The target is the molecular chaperone DnaJ from Betaproteobacteria, possibly a single domain of it.

Target sequence: MSQQTAQGYRVACPRCAGTGRVDRHANVRGGVCFACGGSGYRVQKTAPAAPARRFAVSACARRTGELVSPVFWLMAKTERAALTKARAQISKGTGYDPATVTVQPSN

Starting nanobody, numbered sequentially like the target: QVQLVESGGGLVQPGRSLRLSCAASGYSVSYLEMAWYRQAPGKQRELVASISSNGRPEYADSVKGRFTISRDNGKNTVYLQMNSLKPEDTAVYYCNVGLGYYWGQGTQVTVSS

Here is the predicted structure of the unmutated complex.
């Protein structure tokens, strides 16, 4: 989890996953993570990237008008990006109408 | 020309299993994504499972852990193993290839006591 500060964004240290410890043998200096010095975080100037998630893509068939929900799944970081990708994929000569494309988050 | 023929449907009791097959003819599907869709009465057709050319599967949340998609490129065929069937799985099941416009005839699966 990130926190915005005056110096930038605190993000979890990737080596220790925010714990400040790497427990290979806990009896050696308490297993302190040397990548972050035990703090559990790094500071970066830009906000951390959001992870991609799955979206369900729905569209109507051109020949029949039948809604298929979903037609396929895709990964994107935002609903807007998912919609753009879905329309592009549908427009590559599929049997579906790009004007009818919708997206919804999916697991 | 491309033909897709689904088979393996039937009437089964809840908790039982069925295995669907879809044989493609008219071209090789080994480089294409294959998928199973279903449509229940009064509902929209929905994607159930897909499998990439490299064999990576994807599933609808409602069937994860119960259904398994697989392919046999030597037989130009995709399969859907359906375990722990529920009345909600009752539908006509269709296969489709590569987001293709063309559908097979479908095979009926009915889950009822």
């Amino acid at each position: 989890m990130s926190q915005q500060t005056a110096q930038g964004y605190r993000v979890a240290c990737p080596r220790c996953a925010g714990t400040g410890r790497v427990d290979r043998h806990a009896n050696v200096r308490g297993g302190v993570c040397f990548a972050c010095g035990g703090s559990g975080y790094r500071v970066q100037k830009t906000a951390p990237a959001a992870p991609a998630r799955r979206f369900a893509v729905s569209a109507c068939a051109r020949r029949t008008g039948e809604l298929v929900s979903p037609v396929f799944w895709l990964m994107a970081k935002t609903e807007r990006a998912a919609l753009t990708k879905a329309r592009a994929q549908i427009s590559k000569g599929t049997g579906y109408d790009p004007a009818t494309v919708t997206v919804q988050p999916s697991n | 020309q491309v033909q897709l023929v689904e088979s393996g449907g039937g009437l089964v009791q809840p908790g039982r299993s069925l295995r669907l097959s879809c044989a493609a003819s008219g071209y090789s599907v080994s480089y294409l994504e294959m998928a199973w869709y279903r449509q229940a009465p009064g509902k929209q057709r929905e994607l159930v499972a897909s499998i990439s050319s490299n064999g990576r599967p994807e599933y609808a949340d409602s069937v994860k852990g119960r259904f398994t998609i697989s392919r046999d490129n030597g037989k130009n065929t995709v399969y859907l193993q359906m375990n722990s069937l529920k009345p909600e799985d009752t539908a006509v099941y269709y296969c489709n290839v590569g987001l293709g416009y063309y559908w097979g005839q479908g095979t009926q699966v009915t889950v009822s006591s």

All structures and binding outcomes here are computer predictions, not measurements.

## Mutant 1: position 58

E to Y at position 58 appears highly detrimental to predicted binding. In the parent, here the starting nanobody, E58 of CDR2 forms a salt bridge with target R54 and rests against target W73. The mutant has no reliable binding pose. Tyrosine is neutral and bulky, so lost charge pairing and crowding are both plausible causes.

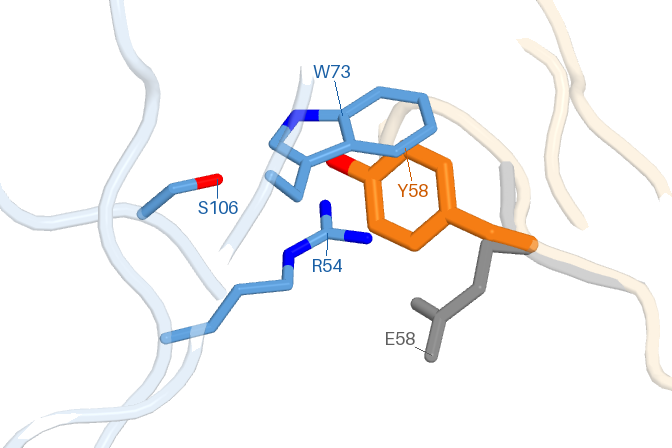
E to Y at position 58, overlaid on the parent's pose near R54, W73 and S106, with the old side chain gray, the new one orange and target residues blue. Throughout, dashed lines are the polar contacts of just the one model drawn; the text goes by what most predictions agree on, which may be fewer bonds.

## Mutant 2: position 50

If you make the edit S to D at position 50, predicted binding drops sharply. Binder S50, in CDR2, only grazes target W73, and with aspartate the model cannot place the binder with confidence. A carboxylate beside an aromatic ring probably gives up water without gaining a charged partner.

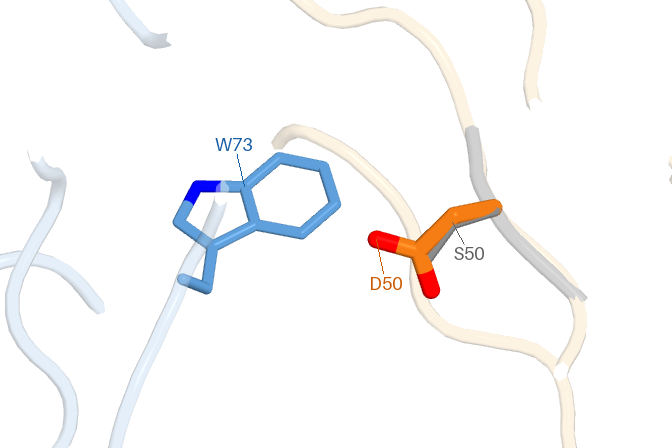
S to D at position 50, overlaid on the parent's pose beside target W73.

## Mutant 3: position 28

Under S to D at position 28, modelled binding is worse. Neither side chain at this CDR1 site keeps a steady contact with the target. Elsewhere, binder R45 loses its packing against target V68, but the contacts do not explain how the edit causes this.

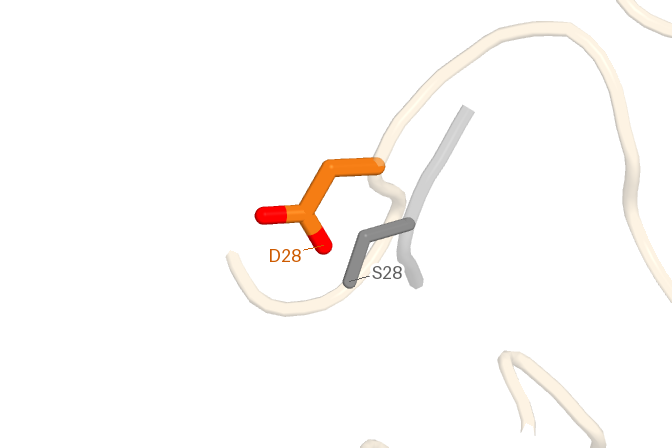
S to D at position 28, with no target residue near enough to draw.

## Mutant 4: position 99

Introducing L to R at position 99 greatly lowers predicted affinity. Binder L99, in CDR3, nestles against target F72, Q89 and T94, where a strand, a helix and a loop meet. The mutant has no trustworthy pose. Arginine's long, charged side chain is probably a poor substitute for a compact hydrophobic one beside F72.

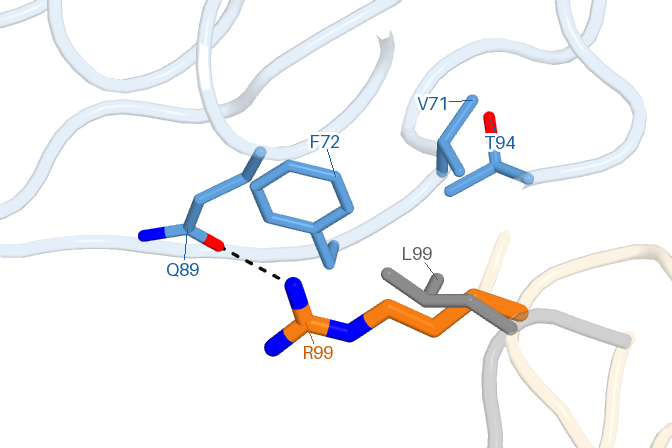
L to R at position 99, with target V71, F72, Q89 and T94.

## Mutant 5: position 99

Expected affinity after L to A at position 99 is much reduced, again without a dependable pose. Alanine adds no charge, but its methyl group is unlikely to span leucine's contacts with target F72, Q89 and T94. The site seems to need nonpolar bulk.

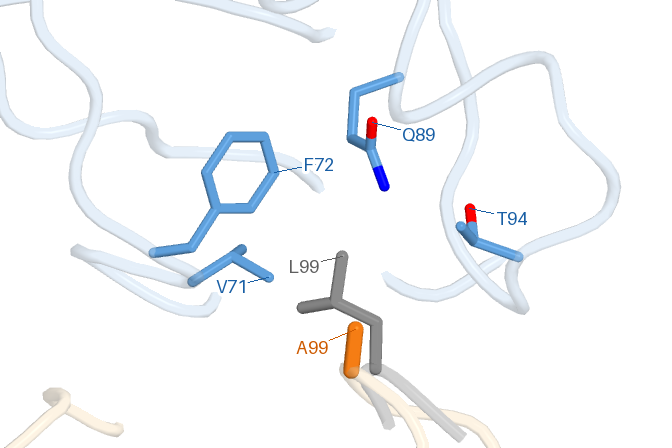
L to A at position 99, overlaid on the parent's pose near target V71, F72, Q89 and T94.

## Mutant 6: position 101

Predicted affinity after Y to R at position 101 stands about level with the parent's. Binder Y101, in CDR3, lies against target R63 and G95, whereas arginine hydrogen bonds to the backbone of target G93. The new bond may offset the lost packing. The starting design remains the parent.

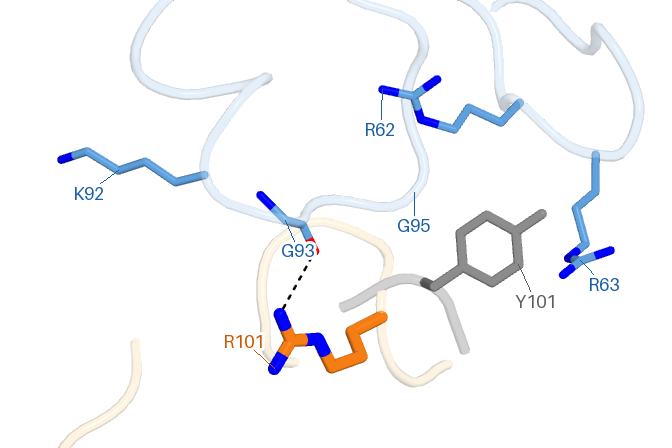
Y to R at position 101, with target R62, R63, K92, G93 and G95.

## Mutant 7: position 58

E to I at position 58 appears very harmful to modelled binding, and no convincing pose emerges. Isoleucine could in principle replace glutamate's packing against target W73, but it cannot form the salt bridge to R54. Two differently shaped neutral residues now fare badly here, which suggests that the charge matters.

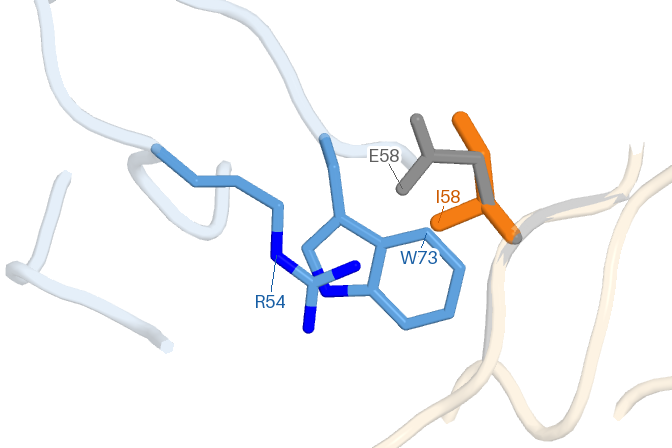
E to I at position 58, overlaid on the parent's pose near target R54 and W73.

## Mutant 8: position 59

If you make the edit Y to F at position 59, predicted binding goes up. This CDR2 residue hydrogen bonds to target R54 through its backbone, so removing the side-chain hydroxyl leaves the bond intact. Elsewhere, binder Q39 loses a hydrogen bond to target E66. These contacts do not account for the gain. The mutant becomes the parent.

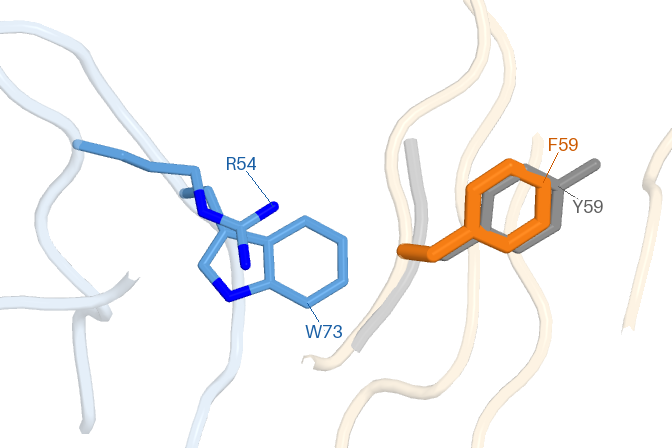
Y to F at position 59, with target R54 and W73.

## Mutant 9: position 101

Under Y to H at position 101, computed binding is better. In the current parent, Y101 sits against target G95, and histidine does the same. The smaller polar ring may fit this target loop more comfortably, though no new contact confirms that. H101 is carried forward with F59.

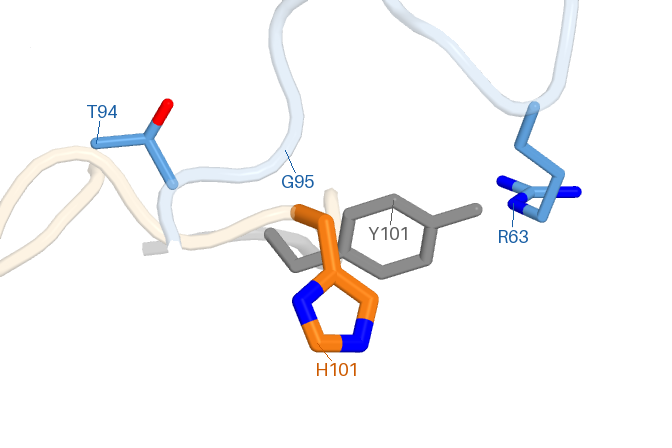
Y to H at position 101, with target R63, T94 and G95.

## Mutant 10: position 99

Introducing L to G at position 99 lowers expected affinity drastically and leaves the pose uncertain. Glycine removes the side chain that meets target F72, Q89 and T94, and it makes CDR3 more flexible. Together with the arginine and alanine mutants, this points to leucine as a hydrophobic anchor.

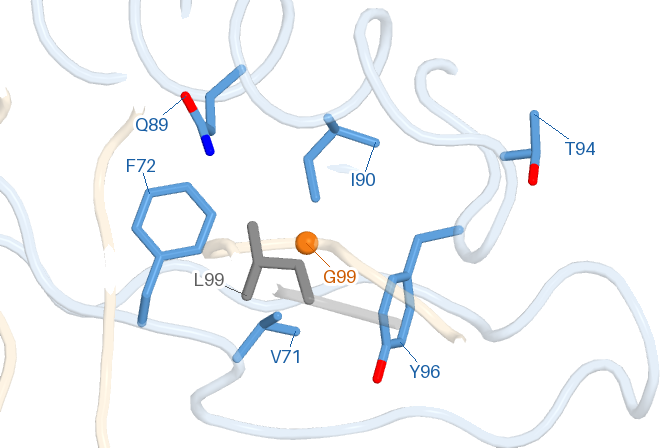
L to G at position 99, with target V71, F72, Q89, I90, T94 and Y96.

## Mutant 11: position 100

Modelled affinity after G to P at position 100 is severely reduced. Binder G100, in CDR3, only brushes target Y96, yet the proline mutant has no reliable pose. Proline restricts backbone angles and lacks an amide hydrogen, so it may distort the loop that presents L99 and H101.

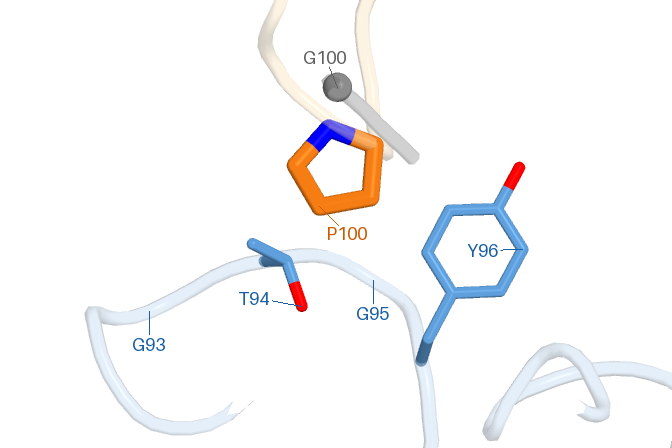
G to P at position 100, overlaid on the parent's pose near target G93, T94, G95 and Y96.

## Mutant 12: position 59

Predicted affinity after F to P at position 59 stands far below the parent's, and the model settles on no clear complex. Tyrosine and phenylalanine both allow a backbone hydrogen bond to target R54. Proline may bend the backbone away from it and displace the neighboring binder E58 as well.

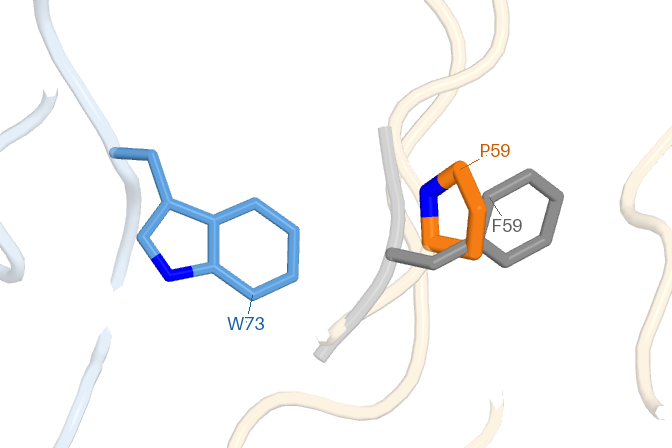
F to P at position 59, overlaid on the parent's pose near target W73.

## Mutant 13: position 50

S to M at position 50 appears beneficial to predicted binding. Where serine only skims target W73, methionine lies against it. A long, flexible, nonpolar side chain suits an indole ring, which may explain the contrast with aspartate.

CDR3 also gains contacts. Binder L99 reaches target V71, while H101 hydrogen bonds through its own backbone to target R63 and also bonds to the backbone of target T94. M50 joins F59 and H101 in the parent.

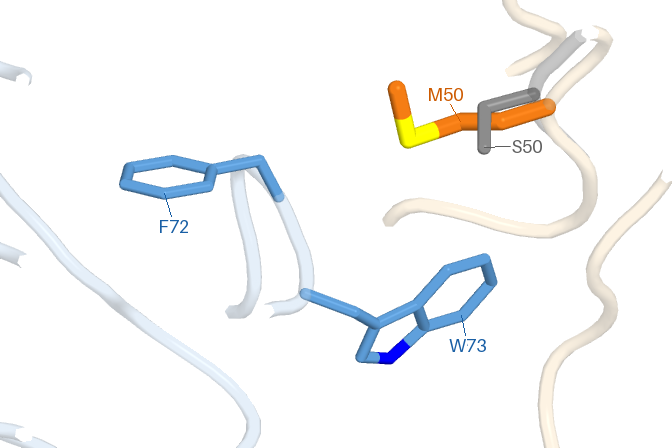
S to M at position 50, with target F72 and W73.

## Mutant 14: position 102

If you make the edit Y to G at position 102, computed binding falls steeply. Binder Y102, in CDR3, leans on target R63, and the glycine mutant cannot be placed reliably. Losing the side chain probably removes a supporting surface and loosens the loop.

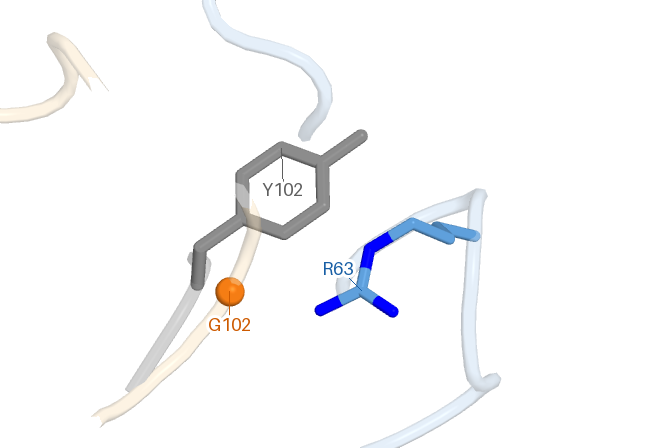
Y to G at position 102, overlaid on the parent's pose beside target R63.

## Mutant 15: position 102

Under Y to R at position 102, predicted binding is essentially unaffected. Tyrosine's packing against target R63 gives way to a close approach of like charges. Binder L99 also loses target V71, and H101 loses its backbone bond to R63. The contacts alone would suggest a penalty. Since arginine is tolerated and glycine is not, a substantial side chain may matter more than an aromatic ring. The parent keeps Y102.

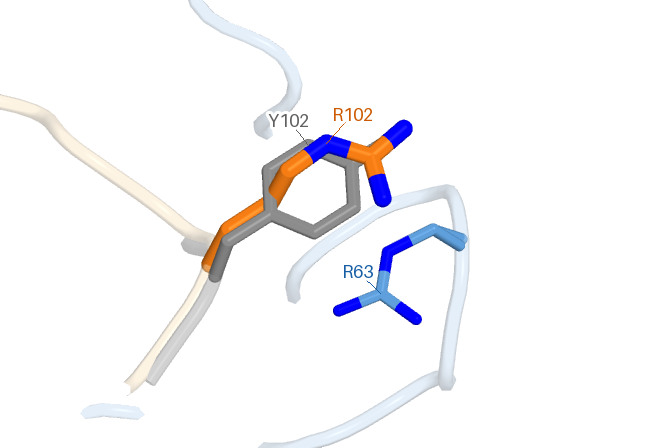
Y to R at position 102, beside target R63.

## Mutant 16: position 59

Introducing F to Y at position 59 keeps expected affinity about the same, and the backbone hydrogen bond to target R54 persists. This reverses the edit of mutant 8, so phenylalanine's earlier advantage is not evident once M50 and H101 are present. The parent retains F59.

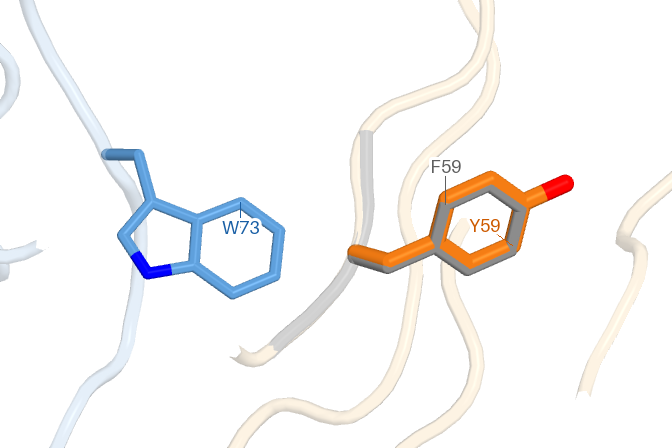
F to Y at position 59, with target W73.

## Mutant 17: position 58

Predicted affinity after E to D at position 58 is reduced, though less than with tyrosine or isoleucine in an earlier parent. Aspartate keeps the salt bridge to target R54 and the contact with W73, and it also presses against R54. Elsewhere, binder L99 loses target V71. The charge probably preserves the pose, while the shorter side chain may shift it unfavorably. E58 stays.

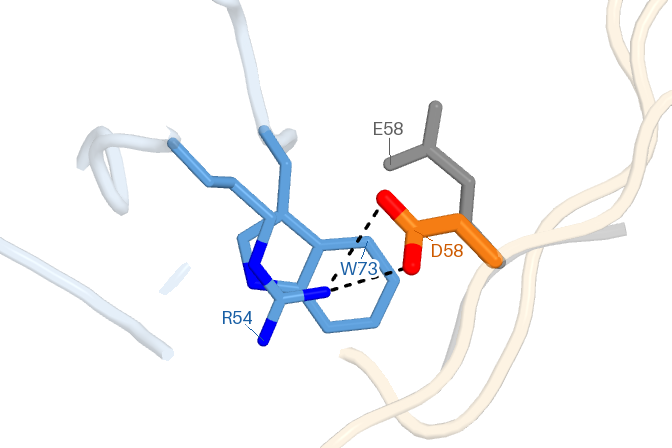
E to D at position 58, with target R54 and W73.

## What this target asks of a binder

The best design is mutant 13, which carries S to M at position 50, Y to F at position 59 and Y to H at position 101. It has a confidently modelled interface and far better predicted binding than the start.

Final sequence: QVQLVESGGGLVQPGRSLRLSCAASGYSVSYLEMAWYRQAPGKQRELVAMISSNGRPEFADSVKGRFTISRDNGKNTVYLQMNSLKPEDTAVYYCNVGLGHYWGQGTQVTVSS

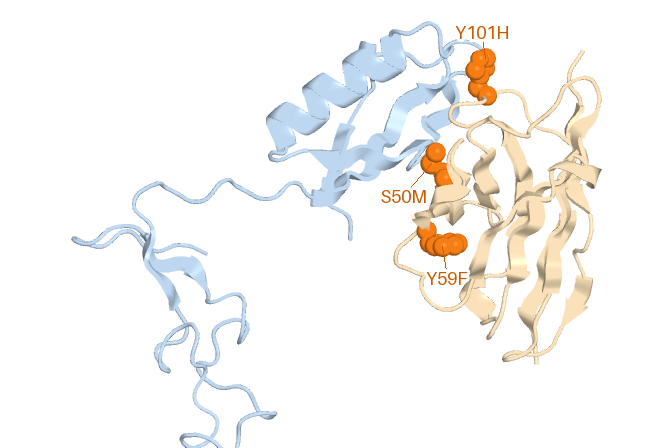
The final complex, with the target pale blue, the binder pale orange and the side chains that differ from the start as orange spheres.

In the model, much of the interface runs along target E66 to W73 and involves binder framework residues, including Y37, R45, L47 and A60. Binder D61 adds a salt bridge to target R54. None of these was edited, so their importance is inferred from contacts alone.

In CDR2, the predictions favor nonpolar methionine at position 50 against target W73, glutamate at 58 to pair with target R54, and either aromatic residue tried at 59, where the backbone makes the bond.

In CDR3, they favor leucine at 99 against target V71, F72 and T94, glycine at 100, and histidine at 101 along the target loop from T94 to Y96. Position 102 seems to need a large side chain beside target R63.

The predictions disfavor aspartate at 28 or 50, a neutral or shorter side chain at 58, a small or positively charged one at 99, proline at 59 or 100, and glycine at 102.